The target, a polymerase nucleotidyl transferase domain-containing protein from the Terrabacteria group: MTKAETETVKQLAIALPMNAIQSFCQRWQIAELSVFGSILRDDFNAESDVDFLYALKTNTRWRLSDLIDAEEELEKMLSRKVDLVGKTTIEQSHNWLRKQNILSSAKVIYEDE

The starting design, a 77-residue minibinder: RFEKLMRHLFRMIAAVAEGEASEEEAKEFIEEVEENVEKLGEEELYKALYFLKQLYNAKSKSEKAAIFSIFKNYFLN

Folding the sequences together gives this model.
């Protein structure tokens, strides 16, 4: 038996507008949204991008224009550059180190009911 | 708008070069970029799309590696 059953929840470097994010995810049919990257670390600063990991609801598909529109909406909401990365894309990656680093460290900030 | 499209295009180029994108994903992505490229008229977008099409049509890993090397030299000094 190990002590790995207890996890420390990481705090974010900035406060996110959680009500606006919830509305955003509902409108865009996002099933799960997570943050990863520098927002989870102490070196996050005023010029840092915010990296999001998203999973869409089962019957939802985005065109490329939808992805770009969603990124632009989040950028206006947060007044920062945003990068939306698909969770499935990361799960299919052959880069095992990047895959492990992102998936194990990502913090879920929204899940649909 | 143009910058985000180029970033996603470069991302798909790398994914196809590394064998991480399916043929269907690459085909659909090419079609979606083509719908946007004529509206934008940007020379750099046409050049990047050219490399993605070359990668999509490549028959082997060695062909993809060669195309990707040329792409990197052209765009990523």
């Amino acid at each position: 038996m190990t002590k790995a059953e207890t996890e420390t929840v990481k705090q974010l470097a900035i406060a996110l507008p959680m009500n606006a994010i919830q509305s955003f995810c509902q409108r865009w049919q996002i099933a799960e949204l997570s943050v990863f990257g520098s927002i989870l670390r102490d070196d996050f600063n005023a010029e840092s991008d915010v990296d999001f990991l998203y999973a869409l609801k089962t019957n939802t598909r985005w065109r490329l224009s939808d992805l770009i529109d969603a990124e632009e909406e989040l950028e206006k909401m947060l007044s920062r550059k945003v990068d939306l990365v698909g969770k499935t894309t990361i799960e299919q990656s052959h880069n095992w180190l990047r895959k492990q680093n992102i998936l194990s460290s990502a913090k879920v900030i929204y899940e649909d009911e | 708008r143009f910058e985000k499209l180029m970033r996603h295009l470069f991302r798909m180029i790398a994914a196809v070069a590394e064998g991480e994108a399916s043929e269907e994903e690459a085909k659909e992505f090419i079609e979606e970029v083509e719908e946007n490229v004529e509206k934008l008229g940007e020379e750099e977008l046409y050049k990047a799309l050219y490399f993605l099409k070359q990668l999509y049509n490549a028959k082997s890993k060695s062909e993809k590696a060669a195309i990707f090397s040329i792409f990197k030299n052209y765009f990523l000094n």

The site centered on a target helix with a hydrophobic patch, Leu64, Leu67 and Ile68. Acidic Asp69, Glu71, Glu72, Glu75 and Asp83 lay nearby, as did loops bearing Arg61, Arg63 and His94. The binder's first helix faced the patch and the acids, while its second faced Leu64 and the arginines.

All structures and binding outcomes here came from computation, and none was measured. Each mutant was made from, and compared with, the best design so far, called the template.

## Mutant 1: V33A

V33A, in the binder's second helix, was strongly favored by the calculation and was carried forward. Valine and alanine both only grazed target Leu64. Elsewhere, binder Lys4 gained packing against target Glu75, and binder Glu32 lost its packing against Leu64. These contacts hardly explain so large a gain, though a smaller side chain may have let the helices settle better.

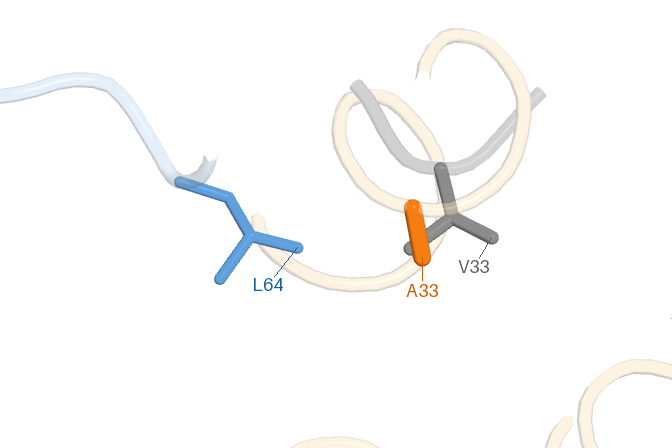
V33A beside target Leu64, with the old side chain gray, the new one orange and the target's residues blue. These views use one predicted model apiece and draw its polar contacts as dashes; the text follows the consensus of the predictions, so the two can differ.

## Mutant 2: N36E

N36E, a turn further along, ranked higher and joined the template. The asparagine had only brushed target Leu64 and Ser65, whereas the glutamate rested against Ser65, probably thanks to its longer reach.

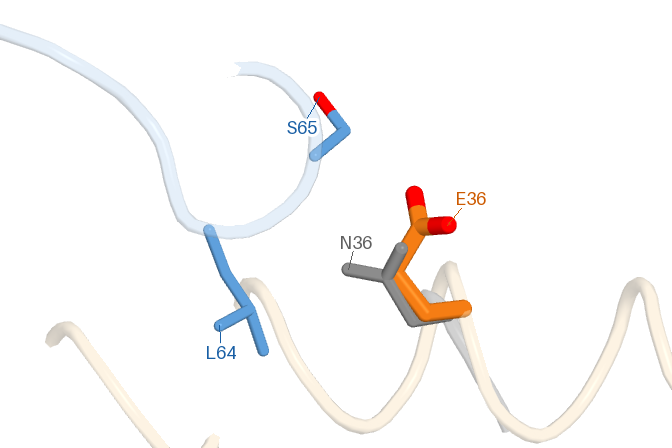
N36E with target Leu64 and Ser65.

## Mutant 3: R1F, E20K, E32P

The loop mutations R1F and E20K, with E32P in the second helix, ranked far lower and were dropped. The mutant could not be placed reliably on the target. In the template, Arg1 had paired with target Asp69 and Glu72, Glu20 had hydrogen-bonded to target Ser93 and His94, and Glu32 had held target Arg63 and the Leu64 backbone. Each mutation removed or reversed a charge, and proline can disrupt a helix, so no single one could be blamed.

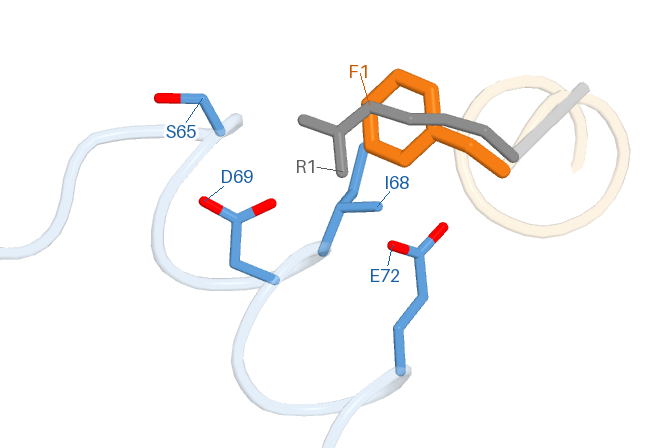
R1F, laid onto the template's pose, with target Ser65, Ile68, Asp69 and Glu72.

## Mutant 4: F29M

F29M, in the second helix, underperformed in silico, so phenylalanine stayed. Its ring had lain against target Leu64, while methionine found no lasting contact. Binder Met12 and Glu36 now met Leu64, but apparently could not replace the broad, rigid ring.

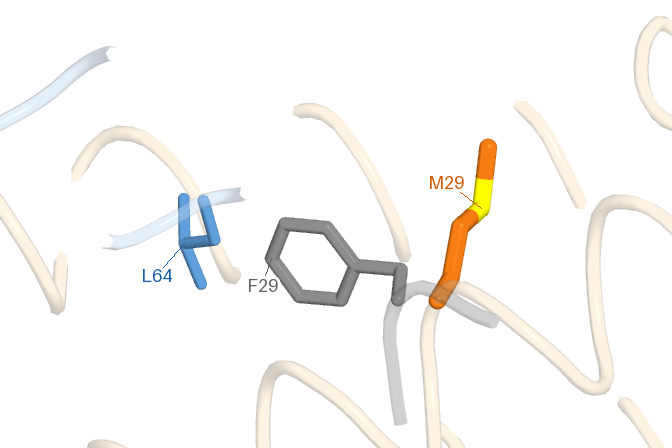
F29M beside target Leu64.

## Mutant 5: L45G

L45G, in the third helix, left the ranking about level and was not adopted. Neither residue made steady contact with the target, consistent with a position outside the interface.

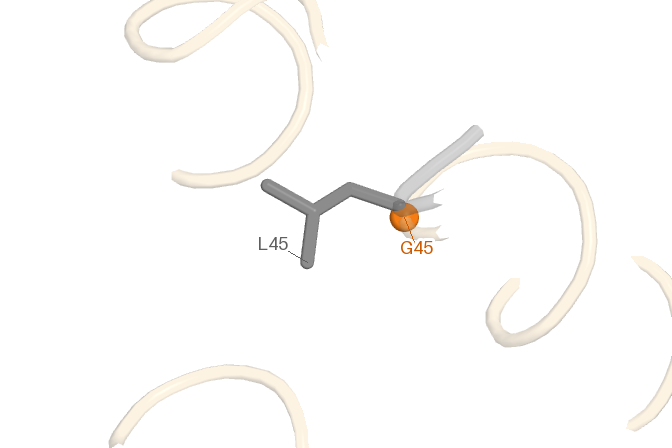
L45G, with no target residue near enough to draw.

## Mutant 6: K4L, R7K, E28K

K4L and R7K in the first helix, with E28K in the second, outperformed the template in silico, and all three were kept. Binder Leu4 gave up lysine's salt bridge to target Glu75 and hydrogen bond to the Val82 backbone, but lay against Glu72 as well as Ile68, Glu71 and Glu75. Binder Lys7 preserved the bridges to target Glu71 and Asp83. Binder Lys28 lost the bridge to target Arg61 and only skimmed Trp62. Leucine may have suited Ile68 and the glutamates' aliphatic stems, but its contribution was not isolated.

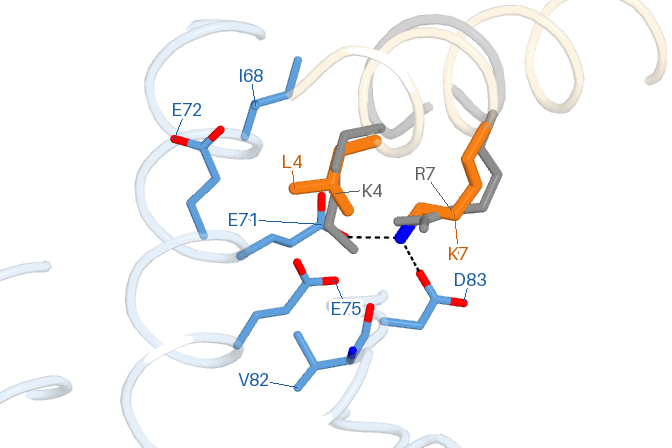
K4L and R7K with target Ile68, Glu71, Glu72, Glu75, Val82 and Asp83.

## Mutant 7: R1K, K7W, E35Q

R1K at the N-terminus, K7W in the first helix and E35Q in the second were together strongly disfavored by the calculation, and the template stood. Binder Lys1 still bridged to target Asp69 but not Glu72. Binder Trp7 lost the bridges to target Glu71 and Asp83, and binder Gln35 offered target Arg63 a hydrogen bond in place of an ion pair. The combined loss of charge pairing was the likely cause.

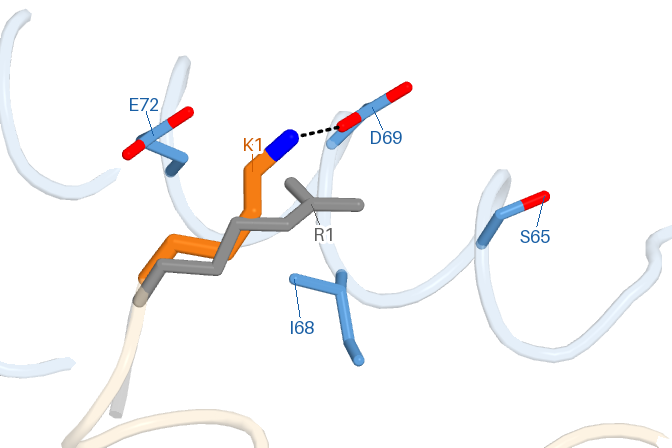
R1K with target Ser65, Ile68, Asp69 and Glu72.

## Mutant 8: L4I, R11N, A33I

With L4I and R11N in the first helix and A33I in the second, the design ranked lower and was set aside. Binder Ile4 kept leucine's partners, Asn11 lost the salt bridge to target Asp83, and Ile33 pressed on target Leu64, which binder His8 no longer did. Renewed bulk at position 33 may have hurt, in keeping with V33A, but the effects could not be separated.

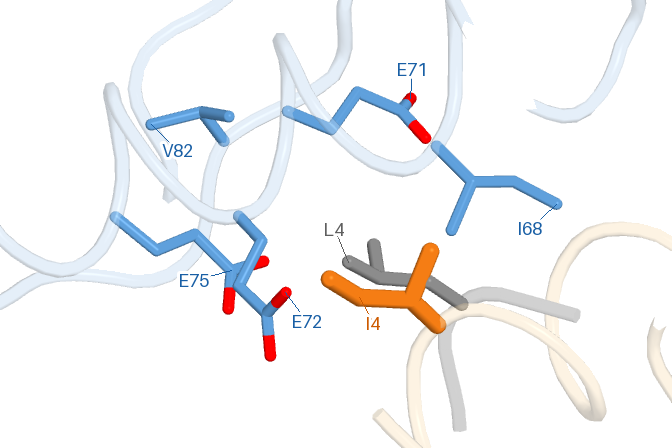
L4I with target Ile68, Glu71, Glu72, Glu75 and Val82.

## Mutant 9: E32F

The second-helix mutant E32F was predicted to bind much more weakly and was discarded. Phenylalanine lay against target Arg63 and Leu64, but could make neither glutamate's salt bridge to Arg63 nor its hydrogen bond to the Leu64 backbone. Those polar links seemed to matter more than added packing.

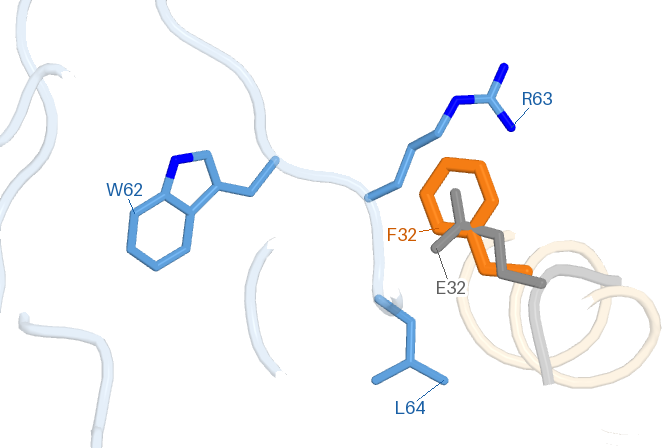
E32F with target Trp62, Arg63 and Leu64.

## Mutant 10: H8Q

H8Q, in the first helix, was expected to hurt and was not kept. Glutamine still touched target Leu64 and Leu67, but lost histidine's packing and hydrogen bond with Glu71. The imidazole ring was probably better shaped to reach both the leucines and the acid.

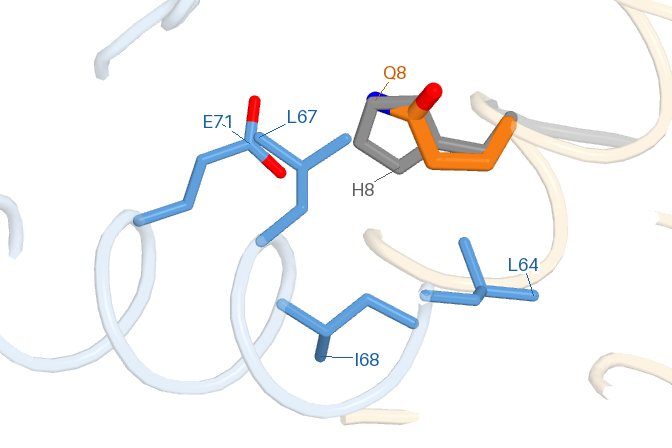
H8Q with target Leu64, Leu67, Ile68 and Glu71.

## Mutant 11: R11Y

The calculation was indifferent to R11Y, in the first helix, and arginine remained. Tyrosine replaced the salt bridge to target Asp83 with a hydrogen bond and packing against the same residue, apparently an even trade.

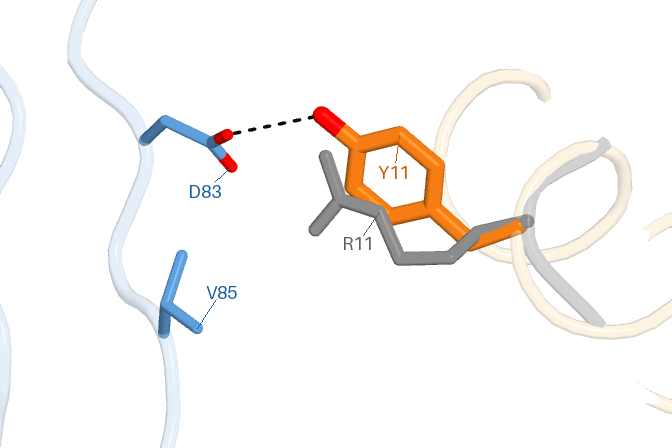
R11Y with target Asp83 and Val85.

## Mutant 12: E32W

E32W ranked far below the template, which kept its glutamate. Like phenylalanine, tryptophan leaned on target Arg63 and Leu64 without the salt bridge or backbone hydrogen bond. This again suggested a need for the carboxylate, although aromatic bulk may also have been costly.

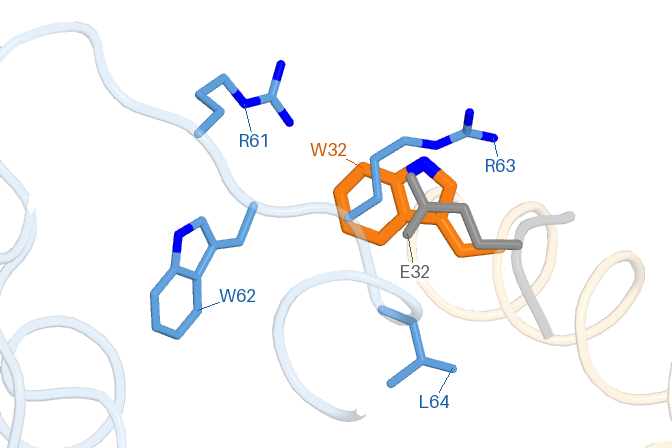
E32W with target Arg61, Trp62, Arg63 and Leu64.

## Mutant 13: K7Y

K7Y, in the first helix, was disfavored by the calculation and dropped. Tyrosine touched and hydrogen-bonded to target Asp83, but lysine had bridged both Asp83 and Glu71. Binder Arg11 also came near the like-charged target Arg98. A position between two acids appeared to prefer a cation.

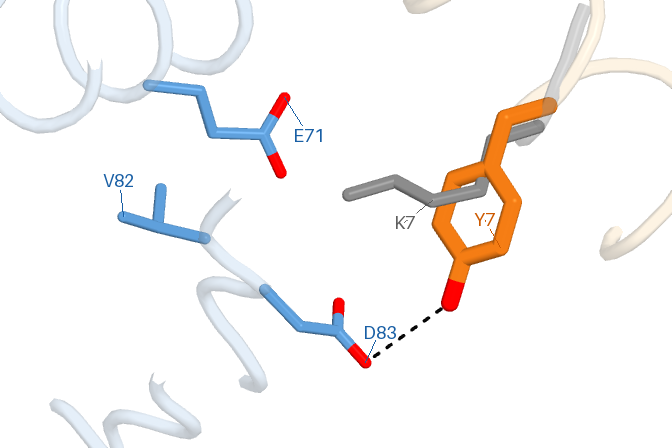
K7Y with target Glu71, Val82 and Asp83.

## Mutant 14: E25S

E25S, in the second helix, ranked about the same, leaving the template unchanged. Glutamate had scarcely reached target Gln92 and serine had no steady partner, so there was probably little to lose.

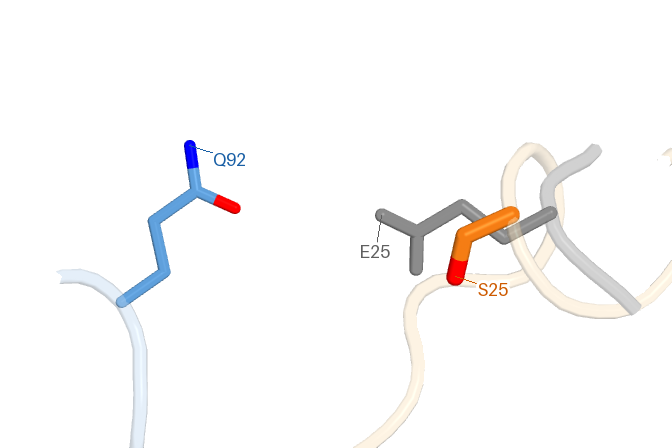
E25S near target Gln92.

## Mutant 15: L5G

L5G, in the first helix, underperformed badly in silico and was rejected. Leucine had sat against target Ile68, and without it no dependable binding pose emerged. Glycine removed that hydrophobic side chain and may also have loosened the helix.

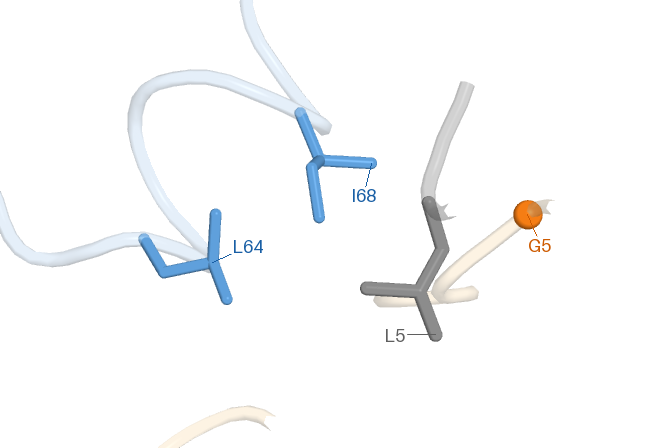
L5G with target Leu64 and Ile68.

## Mutant 16: H8I

H8I was expected to hurt severely, and histidine stayed. Isoleucine contacted target Leu67, Ile68 and Glu71, but lost Leu64 and the hydrogen bond to Glu71. Salt bridges shifted too: binder Lys7 and Arg11 gained target Glu75 and Glu71, respectively, while binder Arg1 and Glu3 lost target Glu72 and Lys81. The branched, nonpolar side chain may have displaced the first helix.

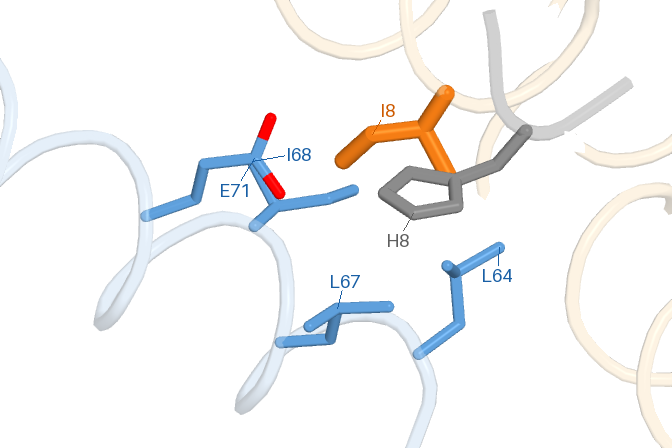
H8I with target Leu64, Leu67, Ile68 and Glu71.

## Mutant 17: L4W

The first-helix mutant L4W was predicted to bind more weakly and was not retained. Tryptophan kept leucine's partners, reached target Val82 and hydrogen-bonded to Glu75, while binder Arg1 lost its packing against target Glu72. The contacts did not clearly explain the decline, though crowding was possible.

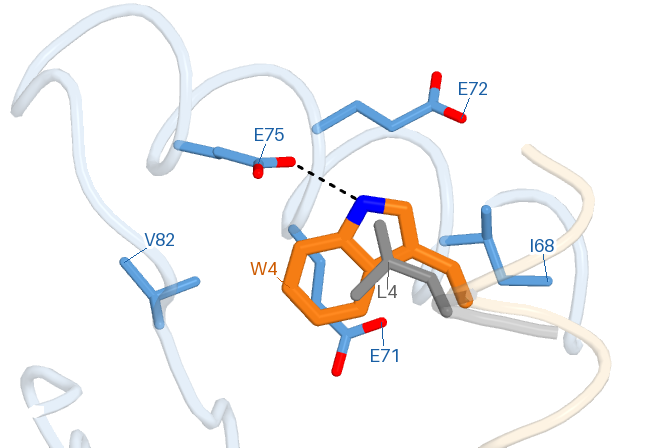
L4W with target Ile68, Glu71, Glu72, Glu75 and Val82.

## The final design

The best design was mutant 6, carrying K4L, R7K, E28K, V33A and N36E. It ranked far higher than the start, and its interface was predicted with confidence.

Its sequence: RFELLMKHLFRMIAAVAEGEASEEEAKKFIEEAEEEVEKLGEEELYKALYFLKQLYNAKSKSEKAAIFSIFKNYFLN

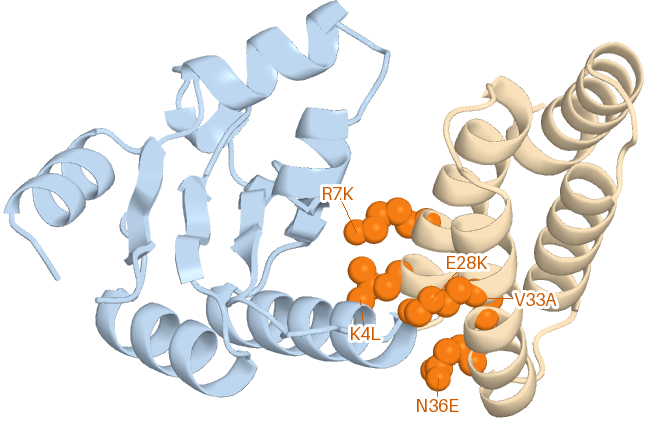
The final complex, with the target pale blue, the binder pale orange and side chains that differ from the start as orange spheres.

## What the target wants

On the binder's first helix, the predictions favored hydrophobic packing flanked by positive charge. Leu4 and Leu5 covered target Ile68, and His8 spanned target Leu64, Leu67 and Glu71. Binder Lys7 paired with target Glu71 and Asp83, and the N-terminal Arg1, never changed alone, with target Asp69 and Glu72. Position 11 accepted either arginine or tyrosine against Asp83.

On the second helix, they favored an aromatic Phe29 against target Leu64, a small alanine at 33, glutamate at 36 against target Ser65, and especially Glu32, holding target Arg63 and the Leu64 backbone. Binder positions 25 and 45 tolerated the mutations tried.

The changes to avoid, by these predictions, were aromatics at binder positions 7 and 32, tryptophan at 4, glycine at 5, methionine at 29, and replacements at 8 that lost the hydrogen bond to target Glu71.